# A nanobody against holo-[acyl-carrier-protein] synthase

The nanobody covers a largely helical surface of holo-[acyl-carrier-protein] synthase from Actinomycetes, where a hydrophobic patch lies among charged and polar side chains, with a loop at one edge. None of these binders has been made or assayed; structures and binding effects alike are predictions.

Target: MAIRVGVDVVHISRMRRLLDQQPGLRTELFTSGERRTCGERRNGVGRLAARFAAKEAVLKAFGTGIGPRMRWIDVEIVTGALGRPSVQLYGEVAAVSARRGTQEIDVSLSHTGDVAVANAVVVTSPPDRPGEEEPSCCSS

Starting nanobody: EVQLQASGGGLVQAGGSLRLSCAASRSLTGPIGMGWYRQAPGKQRELVASITRQGTITYPDSVKGRFAISRDNAENTVYLQMNSLKPEDTAVYYCNTVGGPLMEFWGQGTQVTVSS

Here is the predicted structure of the unmutated complex.
């Protein structure tokens, strides 16, 4: 079992400036689900910044950063019940995750003032054991 | 780190054309986007053209239809073709790129002067 971590910090004012100057980046950086969840209003940029930090953190945990065939929307931060975030992967990022034997990915996001931060944890399992034996760890 | 080298500025008569280029010291396939900005004396720096990693292009109304940004990832270069130049286009032109943590990297400016 291997545990890999990533962290990223994003200034919300930089995200706001970038999105104001280059409106096409909203659709390039964020899925439609993320844009709906974070809101169409100006006060949603903090939530978008935190999601961008989460995407970076996930890619850092894989050790790749954004690679040539990867898209930012290949990492989606999905908001579940009670606002708990989870990660959905697509495309080349999903392929990297599969090759790494990823068992679990978790993220935590927060923002306050001008700072958004996210952490990611990726847990990989060892390969299937040769000669696959049923565990008898509880023989007593 | 990315080092950006901008070139192609100069003096041109109104109605003329210039092509600016900005070469990066390494591959630009990772950045979020690239852009050209300009700053005239006494004015704030303003966006002139941008192109995203996936190729989405943005122009302000002041240059739309006259300027064209393009990108050559094999040469790590971004270009700005400027046509139908007007005296109000006179400025120092800067290229930039935006990296992963939204860090901006800026090239040296190149002077563009459009005489009437």

Numbering runs sequentially along each chain, without an antibody scheme. Every mutation is in the binder, and each variant is built on and compared with the working design, the best so far.

At the outset, binder Ile32 and Leu102 cover the hydrophobic patch, which includes target Leu18, Leu25 and Phe52. CDR2 meets target Glu28 and the loop around Gly67, while binder Glu104 forms a salt bridge with target Arg17.

## CDR3 and the target strand

Pro101Ser is predicted to strengthen binding greatly. The proline only grazes the target, whereas serine hydrogen-bonds to target Asp8 and, through its backbone, to Glu56. Serine supplies a hydroxyl and a backbone NH, both absent from proline, which probably suits these acidic neighbours. This becomes the working design.

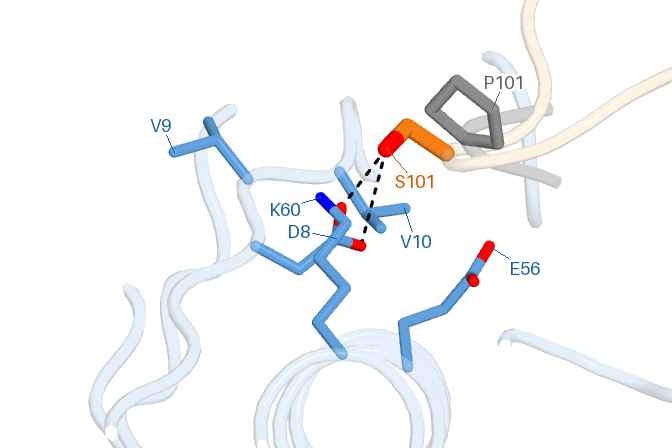
Pro101Ser near target Asp8 and Glu56, with the old side chain in gray, the new one in orange and target residues in blue. Throughout, dashed lines are the polar contacts of just the one model drawn; the text follows the consensus of the predictions, so the two can differ.

## CDR2 and the hydrophobic patch

Ser50Ala with Thr52Pro weakens predicted binding. Ala50 still touches target Gln22 but cannot keep the serine's hydrogen bond. Pro52 gives up the threonine's hydrogen bond to target Glu28 and most of its contact with Leu25. Losing either hydroxyl could matter.

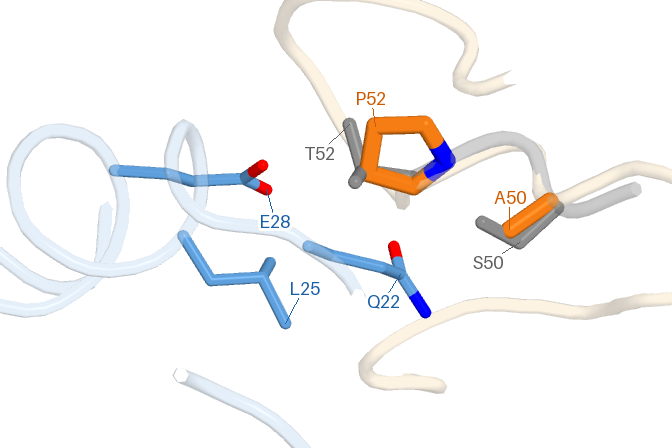
Ser50Ala and Thr52Pro beside target Gln22, Leu25 and Glu28.

Combining Thr52Asn, Arg53Ile and Met103Trp is predicted to weaken binding sharply. Asn52 still bonds to target Glu28, and Trp103 gains contact with target Arg14. Ile53, however, rests on target Pro68 and cannot replace the arginine's hydrogen bonds to the backbone of Gly67 and Met70. Binder Gln54 also loses Glu28, so the cost may be spread across CDR2.

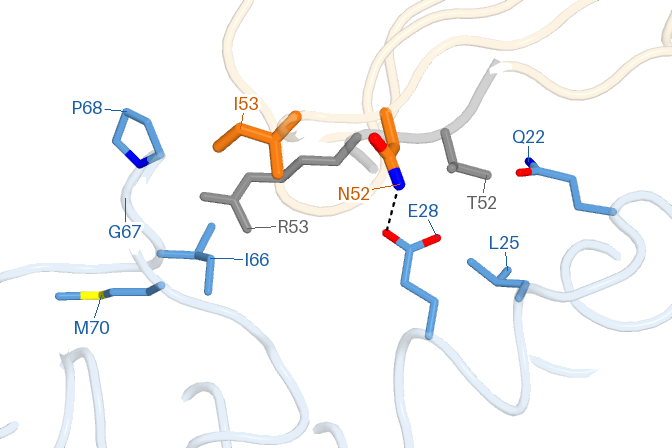
Thr52Asn and Arg53Ile with target Glu28, Gly67, Pro68 and Met70.

Ser50His, Thr58Gln and Leu102Tyr together bring a large predicted loss of binding. The variant cannot be placed reliably on the target, so its contacts are unknown. Leu102 normally nestles among target Val10, Arg14, Met15, Leu18 and Phe52; tyrosine may be too bulky there, though the other mutations also add bulk.

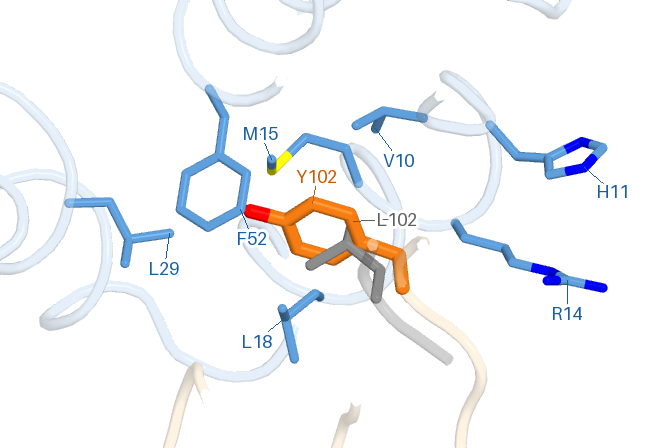
Leu102Tyr with target Val10, Met15, Leu18 and Phe52.

Ile32Val plus Thr52Ile is expected to weaken binding. The shorter Val32 retains target Leu25 but no longer reaches Phe52. Ile52 keeps the threonine's packing against target Leu25 and Glu28, without the hydrogen bond to the carboxylate. Either loss could contribute.

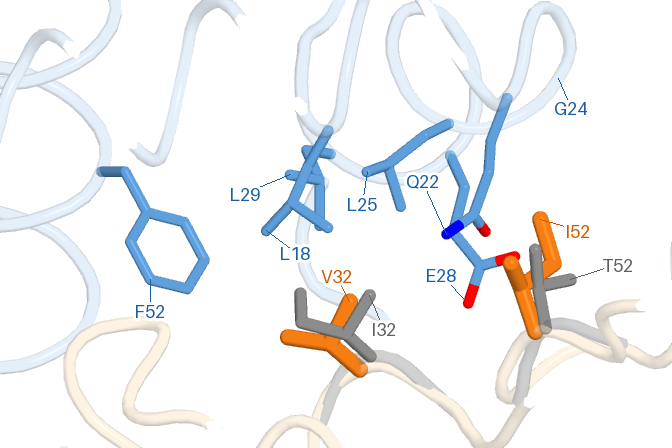
Ile32Val and Thr52Ile near target Leu25, Glu28 and Phe52.

With Ser101Pro and Leu102Ile, predicted binding is much weaker. The hydrogen bonds to target Asp8 and Glu56 disappear, position 102 leaves its pocket, and both residues merely brush target Arg14. Restoring the proline undoes the earlier gain, so isoleucine's own share is uncertain.

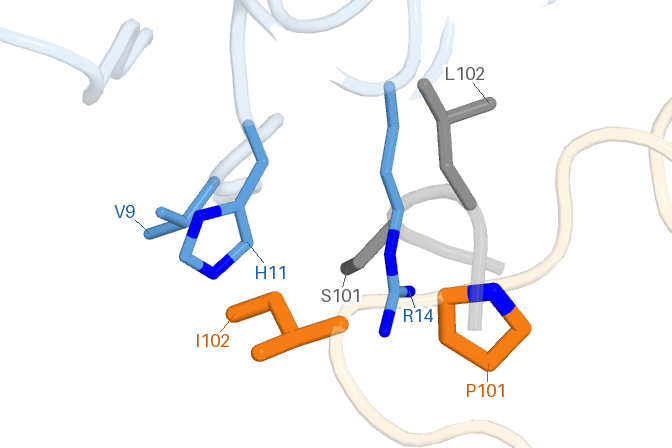
Ser101Pro and Leu102Ile near target Val9, His11 and Arg14, with the old binder superposed on the new pose.

## The rim from target Gln22 to Glu28

Thr58Ile alone is predicted to weaken binding. The threonine lies loosely by target Gln21 and Gln22, and isoleucine settles more closely against Gln22. That added contact does not explain the loss, although a hydrocarbon side chain may be a poor match for this polar rim.

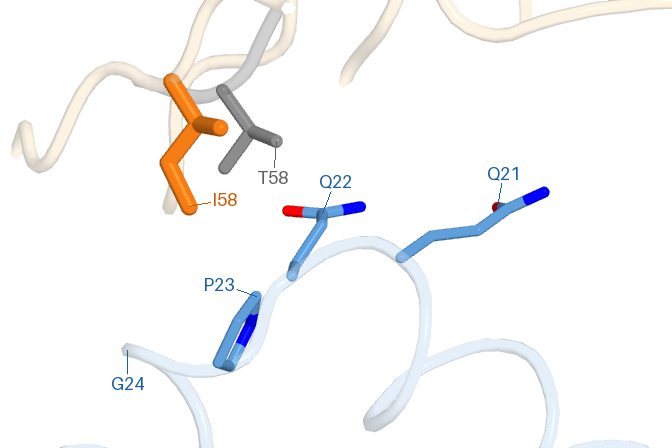
Thr58Ile beside target Gln21, Gln22, Pro23 and Gly24.

Gln54Ser leaves predicted binding essentially unchanged. The backbone hydrogen bond to target Glu28 persists, and the serine trades the glutamine's packing for a further hydrogen bond to the same residue. The exchange appears even, and the working design keeps glutamine.

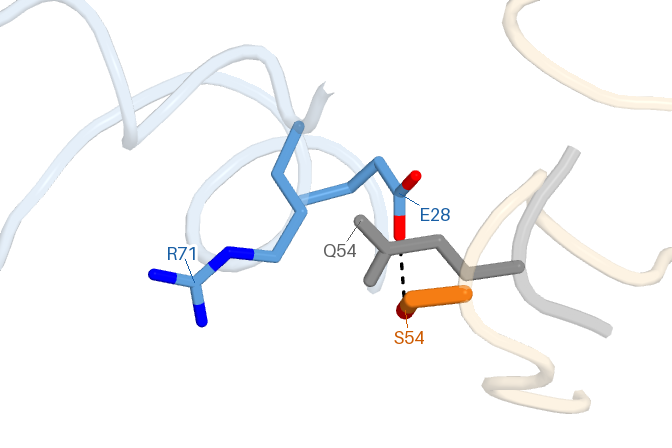
Gln54Ser with target Glu28 and Arg71.

Pairing Gln54Arg with Thr58Asp is predicted to strengthen binding. Arg54 preserves the contacts with target Glu28 and extends to Arg71. Asp58, unlike the loosely placed threonine, fits against target Gln22 and Pro23 and hydrogen-bonds to the Gly24 backbone. A carboxylate is a good acceptor for a backbone NH near the start of a helix, but the gain belongs to the pair. Both enter the working design.

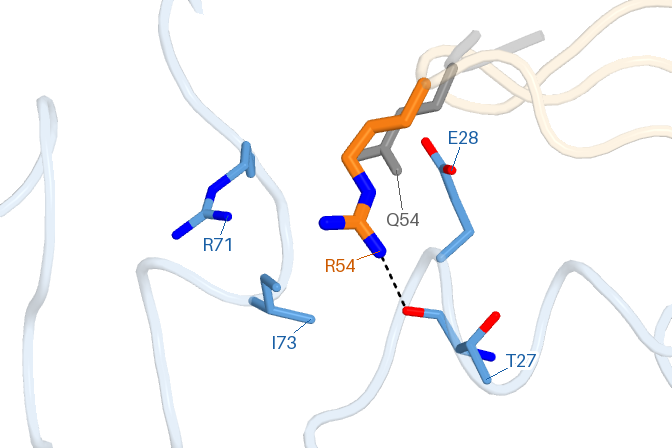
Gln54Arg near target Thr27, Glu28 and Arg71.

## The Phe52 pocket and the Gly67 loop of the target

Leu102Ser with Glu104Gln is predicted to weaken binding severely, and no dependable pose emerges. Serine is too small and polar to stand in for leucine in a hydrophobic pocket, and glutamine lacks the charge for the salt bridge to target Arg17. Either could unsettle CDR3.

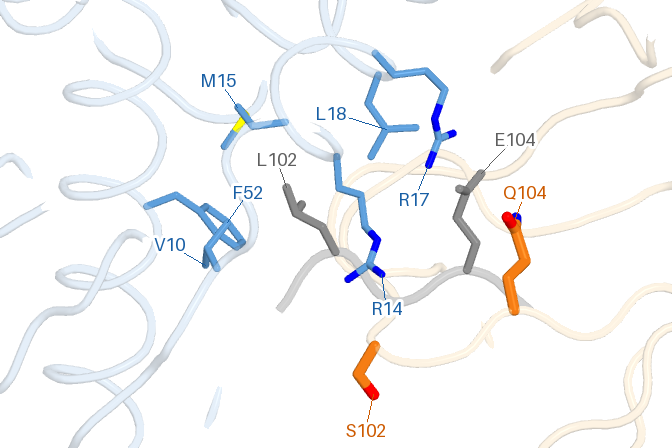
Leu102Ser and Glu104Gln near target Arg17, Leu18 and Phe52, with the variant superposed on the earlier design's pose.

Thr52Ile, Arg53Lys and Arg54Lys also make computed binding far weaker. Ile52 lacks the hydrogen bond to target Glu28. Lys53 keeps the positive charge but loses the bonds to the backbone of target Gly67, Pro68 and Met70, which suggests that those bonds need arginine's broad guanidinium group. Lys54 loses its backbone bond to Glu28, and binder Asp58 lets go of target Gly24. New CDR3 interactions with target Arg14 do not compensate.

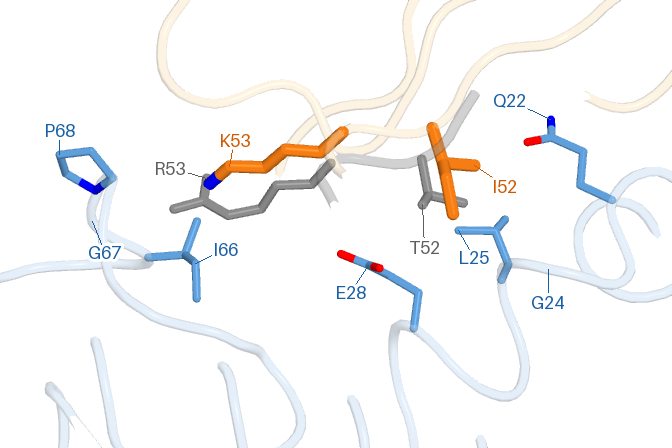
Thr52Ile and Arg53Lys with target Glu28, Ile66, Gly67 and Pro68.

For Thr52Pro, Arg53Ile and Leu102Pro, the prediction is again much weaker binding. The pose is too uncertain to read contacts from. These mutations remove the side chains that bond to target Glu28 and the loop, while the prolines may distort CDR2 and CDR3.

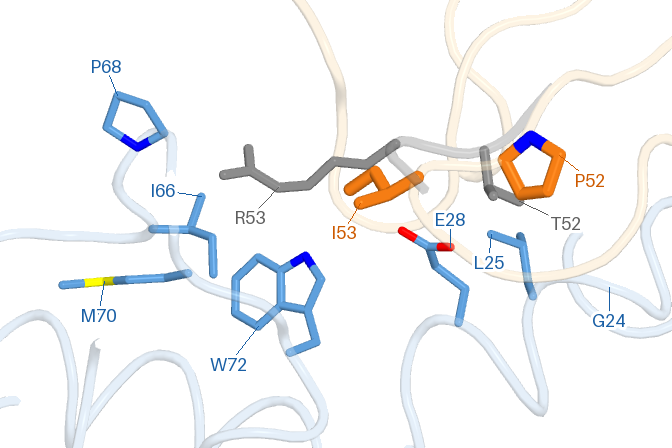
Thr52Pro and Arg53Ile near target Glu28, Ile66 and Pro68, with the variant superposed on the earlier design's pose.

Arg53Leu with Leu102Val lowers predicted binding steeply. Val102 touches the same pocket residues as leucine, though it may fill the space less well. Leu53 stays against target Ile66 but makes no hydrogen bonds to the loop, and binder Pro31 and Ile32 lose target Trp72. The loop bonds are a plausible cause, without being isolated here.

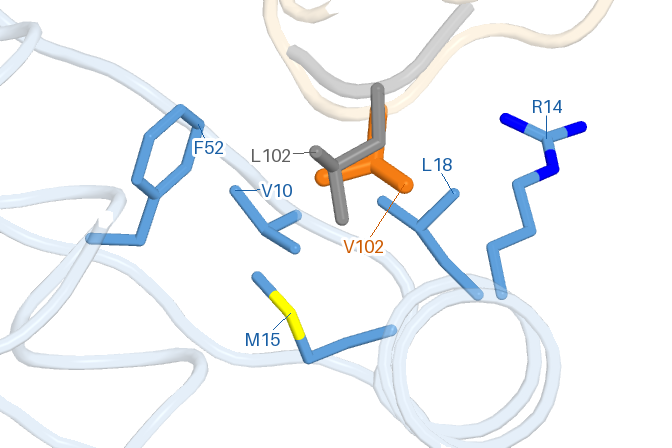
Leu102Val among target Val10, Arg14, Met15, Leu18 and Phe52.

## CDR1 and the neighbouring rim

Ile32Leu is predicted to weaken binding. In the working design, isoleucine contacts target Leu25, Leu29, Phe52 and Trp72; leucine keeps all but Trp72. Since the side chains are isomers, the difference probably lies in how their branching fits the patch.

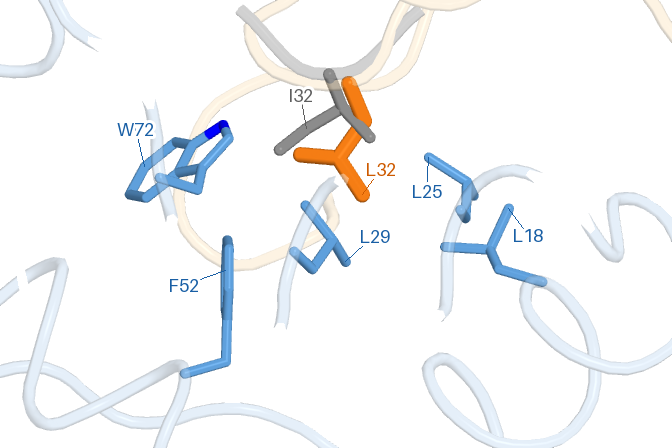
Ile32Leu with target Leu25, Leu29, Phe52 and Trp72.

Weaker binding is also predicted for Ser50Tyr with Asp58Asn. Tyr50, like serine, lies against target Gln22 and finds no new partner for its ring. Asn58 loses the hydrogen bond to target Gly24 and sits loosely on the rim, while binder Leu47 loses target Gln21. The carboxylate may matter, but so may crowding by tyrosine.

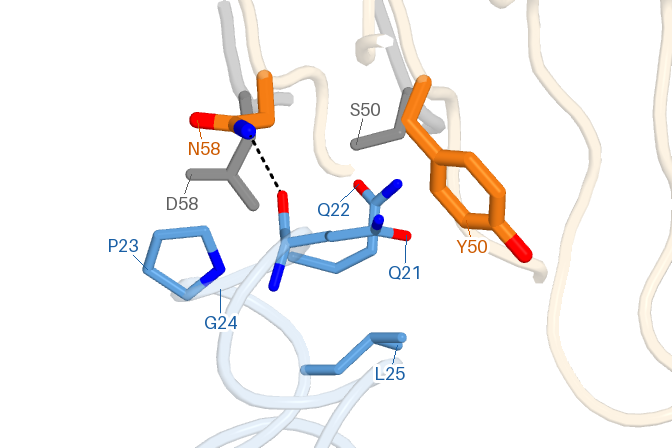
Ser50Tyr and Asp58Asn along target Gln21 to Leu25.

Gly33Ser, Arg54Ser and Thr56Ile together are predicted to strengthen binding. Ser33 hydrogen-bonds to target Gln22, where glycine had no lasting contact. Ser54 gives up target Arg71 but adds a hydrogen bond to Glu28. Ile56 lies across target Gly24, Thr27 and Glu28, which threonine approached only loosely at best. These gains seem to outweigh the loss of binder Pro31's bond to target Trp72 and binder Thr52's contact with target Leu25. All three mutations are kept, with no way to divide the credit.

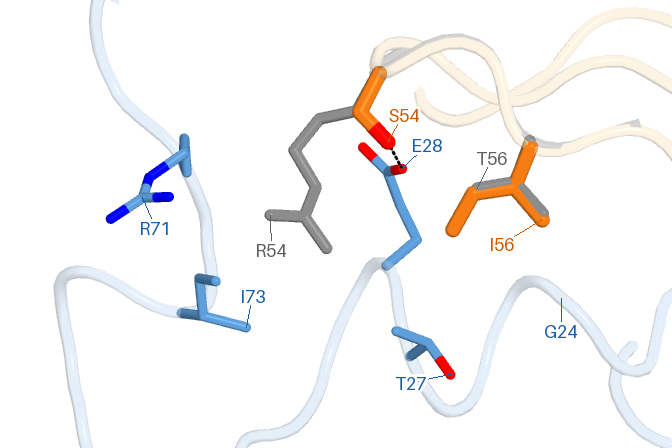
Arg54Ser and Thr56Ile beside target Gly24, Thr27, Glu28 and Arg71.

## What this surface favors

That last variant is the best overall. It differs from the start by Gly33Ser, Gln54Ser, Thr56Ile, Thr58Asp and Pro101Ser, and is predicted to bind far more strongly, with a confidently modelled interface.

Final nanobody: EVQLQASGGGLVQAGGSLRLSCAASRSLTGPISMGWYRQAPGKQRELVASITRSGIIDYPDSVKGRFAISRDNAENTVYLQMNSLKPEDTAVYYCNTVGGSLMEFWGQGTQVTVSS

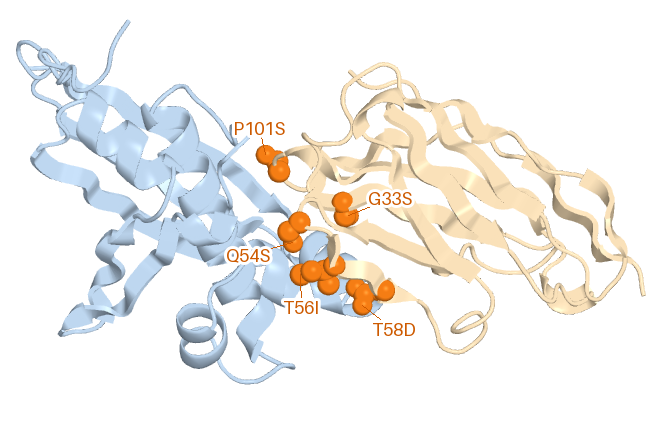
The final complex, with the target in pale blue, the binder in pale orange and side chains that differ from the start as orange spheres.

The predictions favor well-fitted aliphatic side chains on the hydrophobic patch: binder Ile32 against target Phe52 and Trp72, and binder Leu102 in the pocket by Met15 and Leu18. Around them, they favor hydrogen bonds. Binder Ser101, facing target Asp8 and Glu56, is the one gain traced to a single mutation. Binder Arg53 holds the Gly67 loop, Thr52 donates to target Glu28, and Glu104 pairs with target Arg17, although none of these is changed alone.

On the rim, the favored combination is a small polar Ser33 by target Gln22, a nonpolar Ile56 over Thr27, and an acceptor, Asp58, at the Gly24 backbone. Binder position 54 is more tolerant, accommodating glutamine, arginine or serine while its backbone bonds to Glu28.

The predictions argue most directly against proline at binder position 101, leucine at 32 and isoleucine at 58. Replacing binder Ser50, Thr52, Arg53 or Leu102 is also best avoided: every variant that does so is predicted to bind more weakly, even when the substitution looks conservative.